Client: My target is dethiobiotin synthetase from Actinomycetes: MSAYQVAVCGPRDCTDLDAAHAREVGRLLARAGATVLCGGGTGVMAAVAEGASRAGGLVIGVRPDTDRSTACTGLSAVLYTGMGEARNAILVSSADAVIVIGGSWGTLSELALAQRRGGIPVVSLGGWRILDVEGRPIDAAVAVTDPAAAVEVALRDV

My starting nanobody is: QVQLVESGGGLVQPGGSLRLSCAASGFTIDDYFMTWVRQAPGKGPEWIATIYTSGSTYYADSTKGRFTISRDNAKNTLYLQMTSLKPEDTALYYCARVGVGRGERHYFQYRGPGTQVTVSS

Predicted starting complex, target first:
Amino acid sequence: MSAYQVAVCGPRDCTDLDAAHAREVGRLLARAGATVLCGGGTGVMAAVAEGASRAGGLVIGVRPDTDRSTACTGLSAVLYTGMGEARNAILVSSADAVIVIGGSWGTLSELALAQRRGGIPVVSLGGWRILDVEGRPIDAAVAVTDPAAAVEVALRDV
Amino acid sequence: QVQLVESGGGLVQPGGSLRLSCAASGFTIDDYFMTWVRQAPGKGPEWIATIYTSGSTYYADSTKGRFTISRDNAKNTLYLQMTSLKPEDTALYYCARVGVGRGERHYFQYRGPGTQVTVSS
Repeated sequence: MSAYQVAVCGPRDCTDLDAAHAREVGRLLARAGATVLCGGGTGVMAAVAEGASRAGGLVIGVRPDTDRSTACTGLSAVLYTGMGEARNAILVSSADAVIVIGGSWGTLSELALAQRRGGIPVVSLGGWRILDVEGRPIDAAVAVTDPAAAVEVALRDV
Repeated sequence: QVQLVESGGGLVQPGGSLRLSCAASGFTIDDYFMTWVRQAPGKGPEWIATIYTSGSTYYADSTKGRFTISRDNAKNTLYLQMTSLKPEDTALYYCARVGVGRGERHYFQYRGPGTQVTVSS
């Protein structure tokens, strides 16, 4: 049986609430036996790695640089790509589901890549809303308000 | 040590009701997807109901409207309330802690030994 892989994305500079949400998402994903993919940096990335690793989960970090000193703790393996932001395509393409936590321009780029790829669940937990010119939500992702709901949506379509 | 122990089965007449319990130890049930499955003699396993970490519940068509999955997090116990029982509900009922595999397929991380439900006149 090959692993179900979930990419968890979010800001490197996040709120305490976003970090708490990321830790809980990581814990629940690990408990469900999913592999966690993240950017391996600070903020949401570090928090999800912490939560998943403490629950015994497999966590793979995909770093934008080649500087081995920049990776957060809690990663089972780390890919040092040197690709900068282009590494976001690796995260999204490798995922069976994507959870975005909080918002930033970098996190928005990962959301957009996930929507363009299609064919997998995309969940937003506390992320930015994208509106058309008439102010209507274009609903790039399933919006949820708590970590348990995020994990349910990411995994339930099985 | 993870353990699941089912109880509450027995012999019941058609139209009757039963409440099955699944006592969990070694883990906290609201941290996992939990499910009820039944297996009649000579048949493959049949999924009955799942309760997700959020508390959301989903049911197989064969039992929808008659069976209710629930949990009591303080008692660390999963329940299956069965009503309007039919002879075809006769089976070994067991609970399971569920993980997810590639292709969005669920698998049992742990399952209990089950409790027998027999619906007969």

How does it sit?

Consultant: All structures and binding changes here are computed, not measured. Numbering runs sequentially along each chain, without an antibody scheme.

The nanobody covers two helices and the target's chain ends. In CDR1, D31 forms salt bridges with target R27 and R31, while F33 lies against target V151, E152 and L155. In CDR2, S54, S56 and Y58 hydrogen-bond to target E152. In CDR3, V100 nestles against target Y4 and L155.

Client: What does G99I+Y107M do in CDR3?

Consultant: Predicted binding is stronger, and this variant becomes the template. G99 only grazes target A32, whereas isoleucine rests on A32 and G33. Methionine at 107 keeps the tyrosine's contact with target M1. Elsewhere, binder T53 loses its hydrogen bond to target A148. Added nonpolar contact may help, but neither mutation can be credited alone.

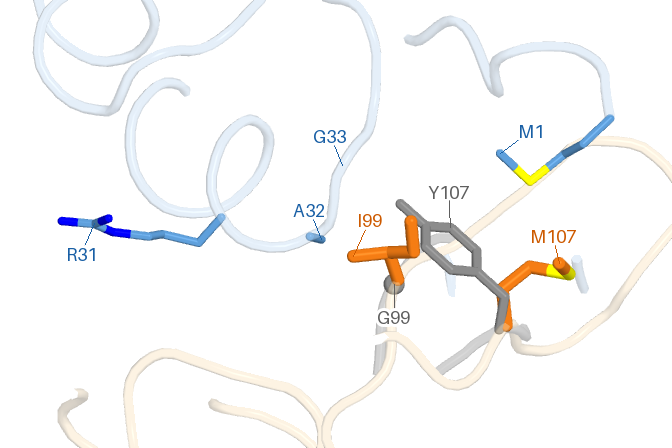
G99I+Y107M near target M1, A32 and G33, with old side chains gray, new ones orange and target residues blue. Only one of the repeated predictions is pictured each time, with dashes for its possible hydrogen bonds; the text follows the consensus of the predictions, so the two can differ.

Client: And Y58R+E104G+M107Y?

Consultant: It ranks higher and is carried forward. In CDR2, position 58 trades hydrogen bonds with target E152 and R156 for a salt bridge with D157, despite the positive R156 nearby. E104G removes an acid near the target's acidic C-terminal end, and the restored Y107 makes no lasting contact. Better charge matching is a plausible reason, though the mutations act together.

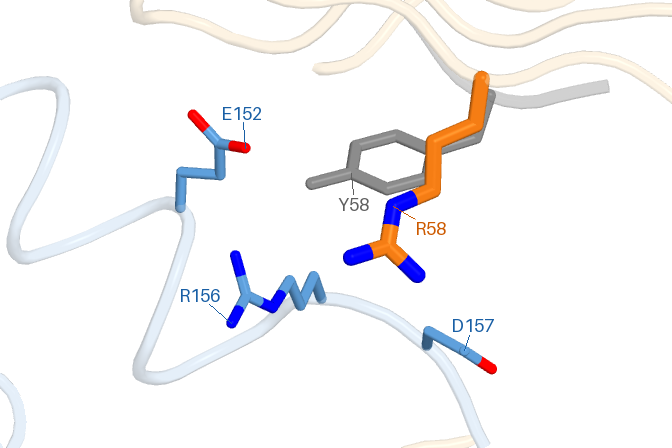
Y58R beside target E152, R156 and D157.

Client: What about I99G?

Consultant: Computed binding goes up sharply. Glycine gives up most contact with target A32, but binder V100 gains contact with target A34, F33 reaches target R156, and the S54 backbone bonds to target E152. Removing bulk may let the loops settle better here. The template is now the starting design plus Y58R+E104G.

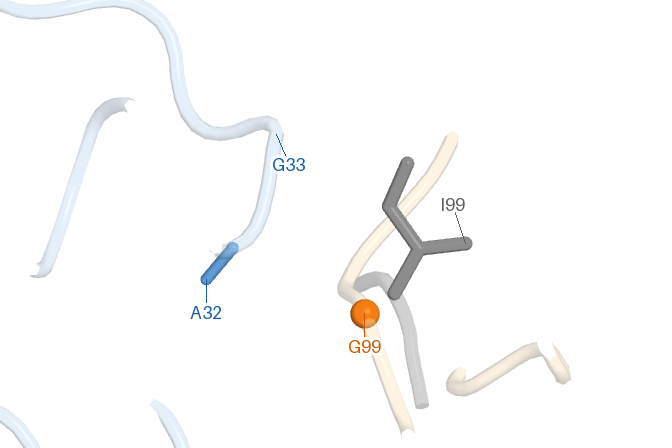
I99G next to target A32 and G33.

Client: How does Q109E fare?

Consultant: It ranks lower, so the template keeps Q109. This CDR3 glutamine hydrogen-bonds to the backbone of target R31, while glutamate finds no stable partner. The likely reason is that an amide can donate a hydrogen bond to a backbone carbonyl, and a carboxylate cannot.

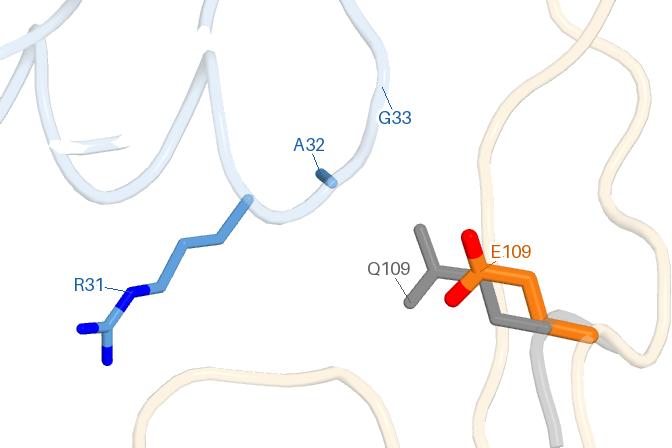
Q109E with target R31, A32 and G33.

Client: What happens with D31P+Y52P+S54G?

Consultant: Predicted binding is far weaker, and the variant has no reliable placement. In the template, D31 pairs with target R27, Y52 lies on target E152 and R156, and S54 bonds to E152. All those side chains are replaced, and the prolines may also distort CDR1 and CDR2.

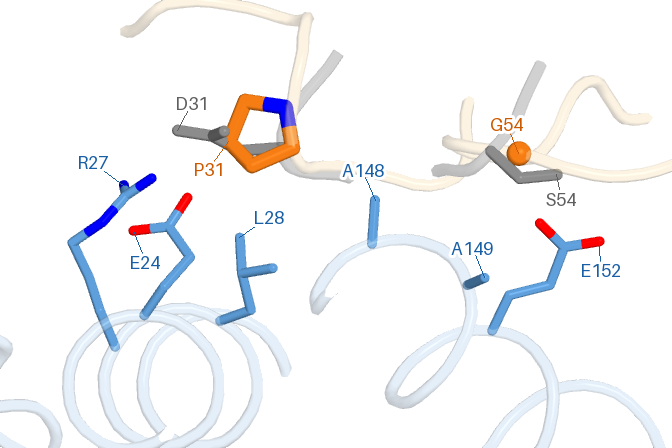
D31P+S54G laid onto the template's pose, near target R27, L28 and E152.

Client: And Y52W+R58S+G99L?

Consultant: This ranks much lower. Tryptophan keeps the tyrosine's partners and adds target L155, and leucine reaches target M1. Serine, however, loses the salt bridge to target D157, and binder F33 slips off target E152. The extra hydrophobic contact apparently fails to compensate, or the added bulk itself disturbs the fit.

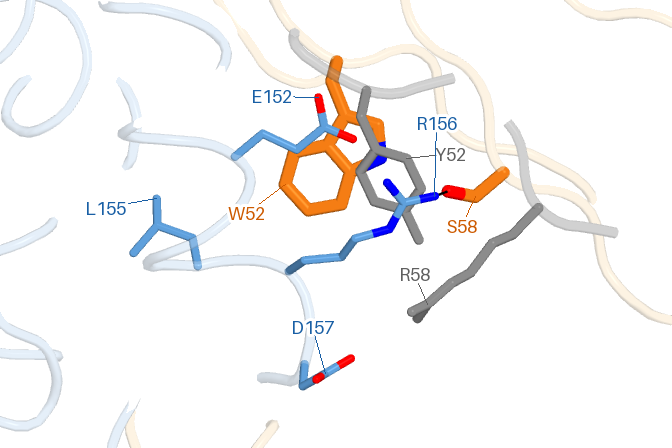
Y52W+R58S by target E152, L155, R156 and D157.

Client: What of D31W+R58K+H106Q?

Consultant: Computed binding drops steeply, leaving the new contacts uncertain. Lysine preserves the charge at 58, but tryptophan cannot replace the salt bridge to target R27. Also replaced is CDR3's H106, which bonds to the target's L155 backbone and leans on R156. Any of these changes could contribute.

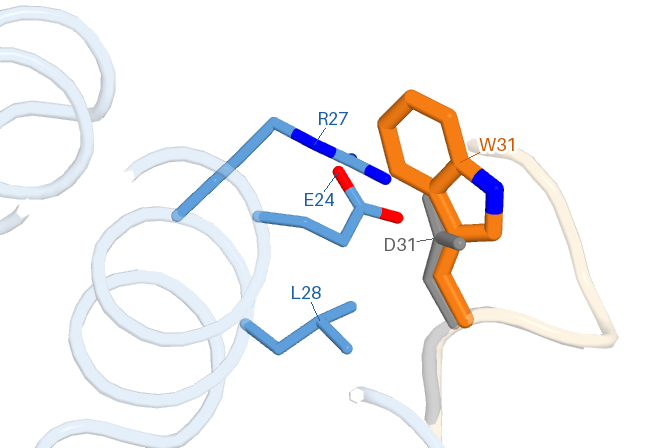
D31W overlaid on the template's pose, with target E24, R27 and L28.

Client: How about Y32R+G55Q+R102E?

Consultant: It is predicted to destabilize the complex greatly, and no dependable arrangement emerges. In the template, CDR1's Y32 rests against target R31, so an arginine there might be repelled. Binder G55 and R102 hardly meet the target, though mutating them could alter loop shape or charge balance.

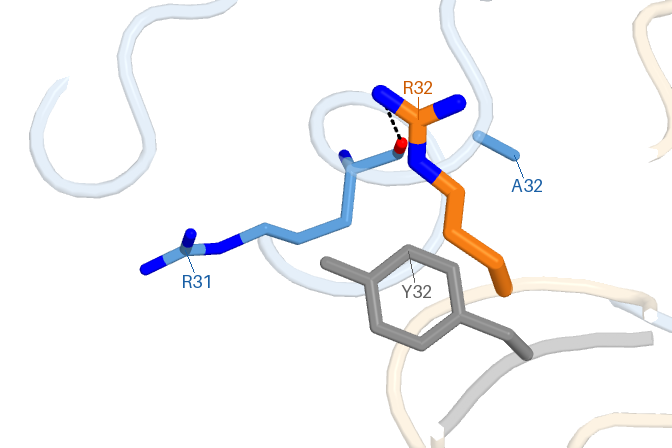
Y32R beside target R31 and A32.

Client: And S54H+G103V?

Consultant: The variant ranks far lower and cannot be placed with confidence. The template's S54 fits against target A149 and holds E152 through both backbone and side chain. In CDR3, G103 bonds backbone to backbone with target S2. Both close approaches probably suit small residues.

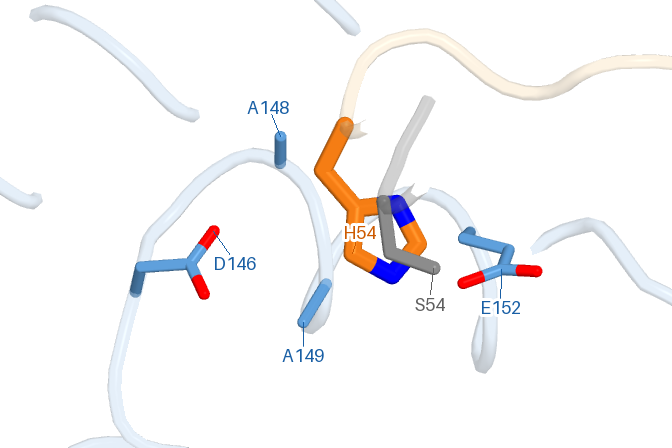
S54H among target A148, A149 and E152.

Client: What does F33M do?

Consultant: Predicted binding is much weaker. This CDR1 ring spans target E152, L155 and R156, whereas methionine retains only L155. Binder D31 also leaves target L28, and T53 loses its bond to target A148. As a lone mutation, it suggests that a broad, rigid ring seats this helix better than a flexible hydrophobic chain.

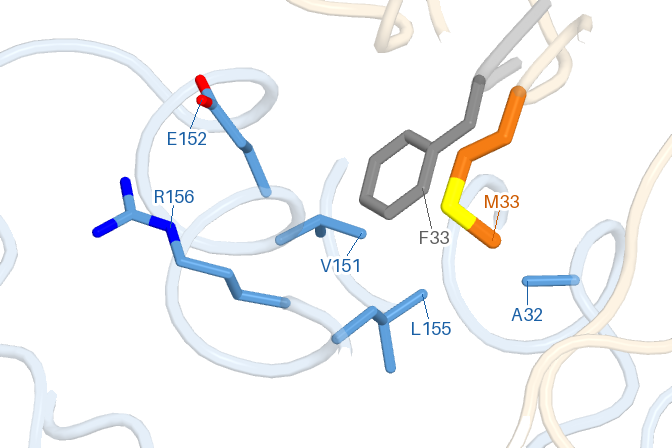
F33M against target E152, L155 and R156.

Client: What about Y52L+S56D+R58T in CDR2?

Consultant: Computed binding goes down a long way, with no trustworthy geometry. Judging from the template, leucine removes the ring lying on target E152 and R156, and threonine forfeits the salt bridge to D157. Aspartate replaces a hydroxyl bonded to target E152 with a charge likely to repel it.

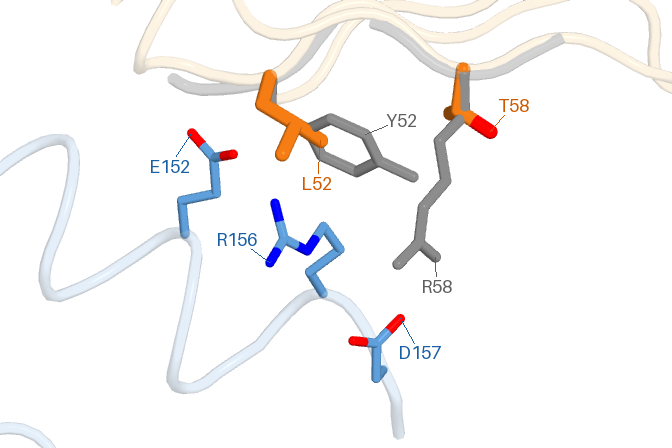
Y52L+R58T laid onto the template's pose, near target E152, R156 and D157.

Client: And G103F alone?

Consultant: It ranks lower. The glycine's backbone bond to target S2 disappears, and phenylalanine gains no consistent contact in return. Glycine may permit a turn in CDR3 that residues with side chains adopt less easily.

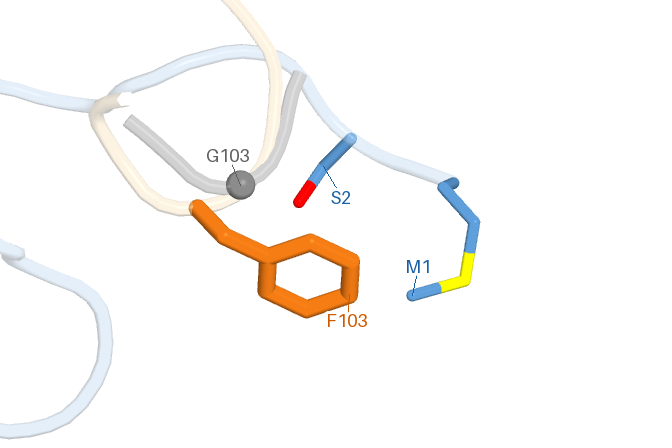
G103F near target M1 and S2.

Client: How does Y32W+T53M+R58N compare?

Consultant: Predicted binding is far weaker, and where the variant sits is unclear. Methionine lacks the hydroxyl that T53 offers the backbone of target A148, and asparagine lacks the charge to pair with target D157. Tryptophan may also fit differently against target R31. These effects cannot be separated.

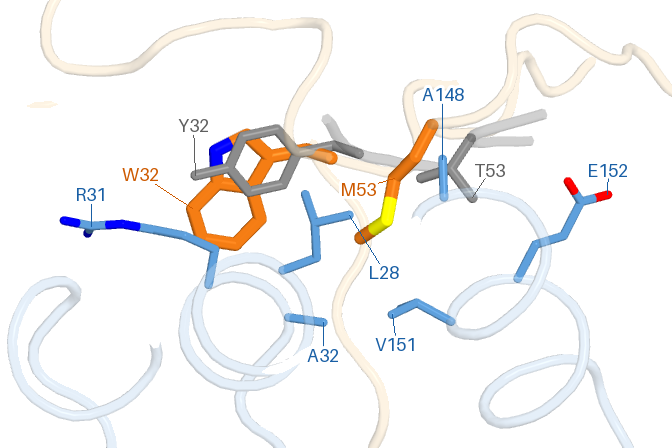
Y32W+T53M with target L28, R31 and A148.

Client: What happens with H106W+Q109M?

Consultant: The pair is predicted to destabilize the complex substantially. Tryptophan keeps the histidine's contacts with target L155 and R156 and adds V158. Methionine loses the bond to the target's R31 backbone, and binder S54 loses its backbone bond to target E152. The loss at 109 echoes Q109E, although the larger ring may share responsibility.

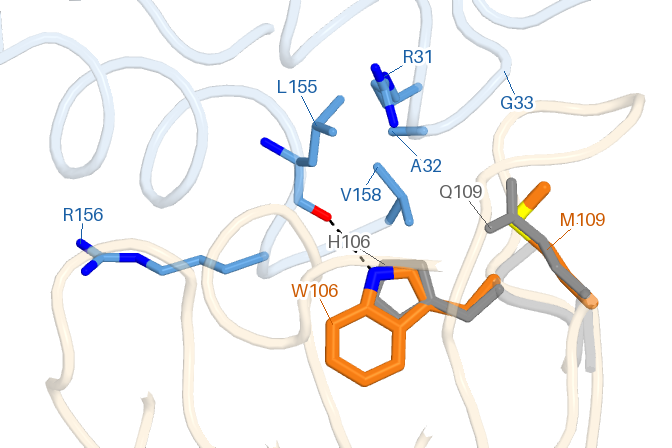
H106W+Q109M beside target R31, L155, R156 and V158.

Client: And V100Y+H106V?

Consultant: It ranks much lower, without a credible pose. The template's V100 tucks among target Y4, A34 and L155 while its backbone bonds to A32, and tyrosine may be too large for that space. Valine at 106 cannot reproduce the histidine's side-chain bond to target L155.

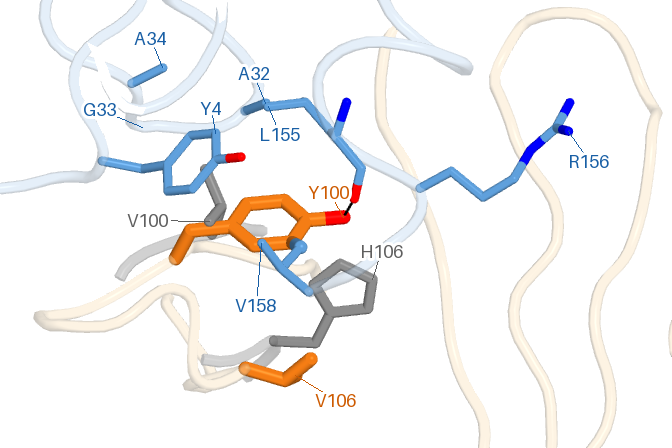
V100Y+H106V among target Y4, A34, L155 and R156.

Client: What about Y32Q+Y52G+T53K?

Consultant: Computed binding falls heavily, and the new interface is unresolved. The variant removes the rings that cover target R31, E152 and R156. It also puts a long, charged lysine where threonine fits closely against target A148. Lost packing and crowding are both plausible.

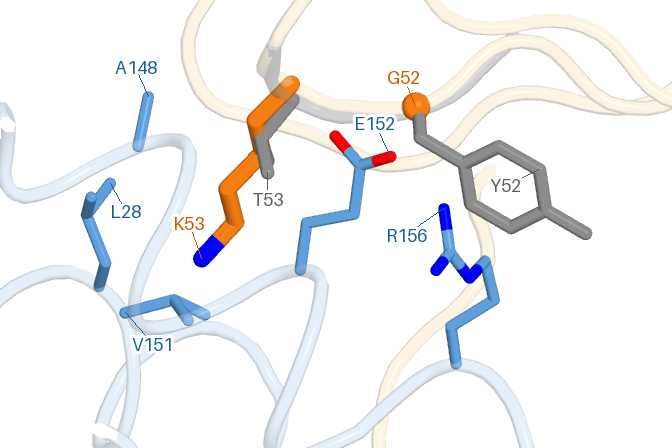
Y52G+T53K overlaid on the template's pose, by target A148, E152 and R156.

Client: How does T53V+G103S fare?

Consultant: Predicted binding is much weaker. Valine resembles threonine in shape and touches target L28 and A148, but loses the hydrogen bond to A148. Serine at 103 loses the backbone bond to target S2. Binder H106 gains contacts with target D157, apparently too little to offset those losses.

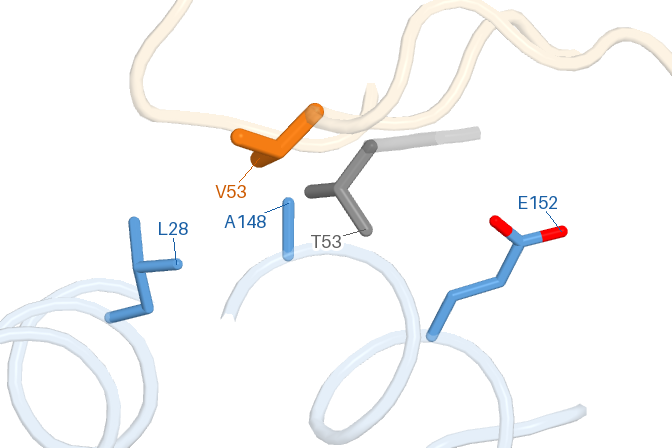
T53V near target L28, A148 and E152.

Client: And Y52N+V100Q+Q109L?

Consultant: This ranks far lower, with too uncertain a structure to assign contacts. Asparagine removes the ring on target E152 and R156, glutamine brings a polar group to the hydrophobic patch around target Y4 and L155, and leucine's side chain cannot bond to target R31. Each seems a poor chemical match.

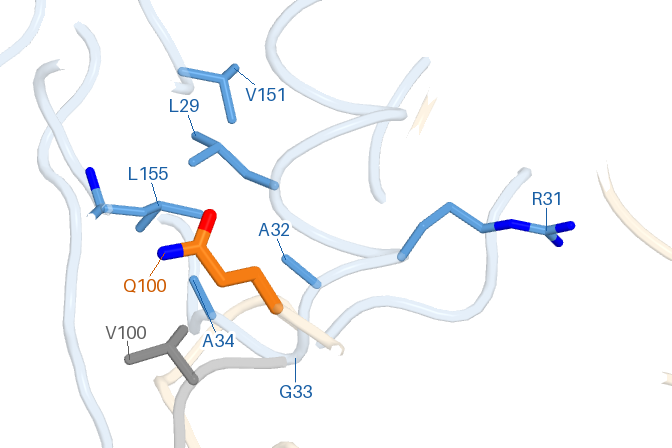
V100Q laid onto the template's pose, with target A32, A34 and L155.

Client: Which variant ranks highest overall?

Consultant: The template left by I99G, which differs from the start only by Y58R+E104G and has far stronger predicted binding: QVQLVESGGGLVQPGGSLRLSCAASGFTIDDYFMTWVRQAPGKGPEWIATIYTSGSTRYADSTKGRFTISRDNAKNTLYLQMTSLKPEDTALYYCARVGVGRGGRHYFQYRGPGTQVTVSS

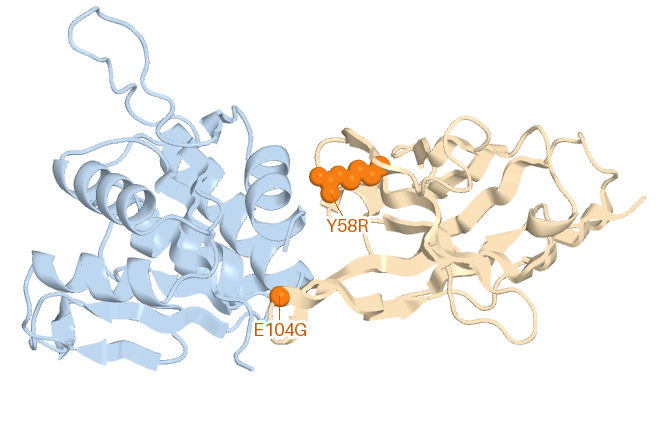
The whole final complex, target pale blue and binder pale orange, with side chains that differ from the start as orange spheres.

Client: So what does this target want from a binder?

Consultant: Along the target's C-terminal helix, the predictions favor aromatic rings at binder positions 33 and 52, with small hydroxyl residues at 53, 54 and 56 to bond with target A148 and E152. They favor arginine at 58 facing target D157, together with glycine at 104. On the other helix, binder D31 pairs with target R27, and Y32 covers target R31.

In CDR3, they favor glycines at 99 and 103, a compact hydrophobic residue at 100, and side chains at 106 and 109 that hydrogen-bond to the target backbone. The evidence is cleanest for F33, G99, G103 and Q109, where single mutations isolate the effect; the rest is inferred from combinations. The predictions argue against adding bulk at close approaches, placing acids beside target E152 or D157, and trading hydrogen bonds for extra hydrophobic surface.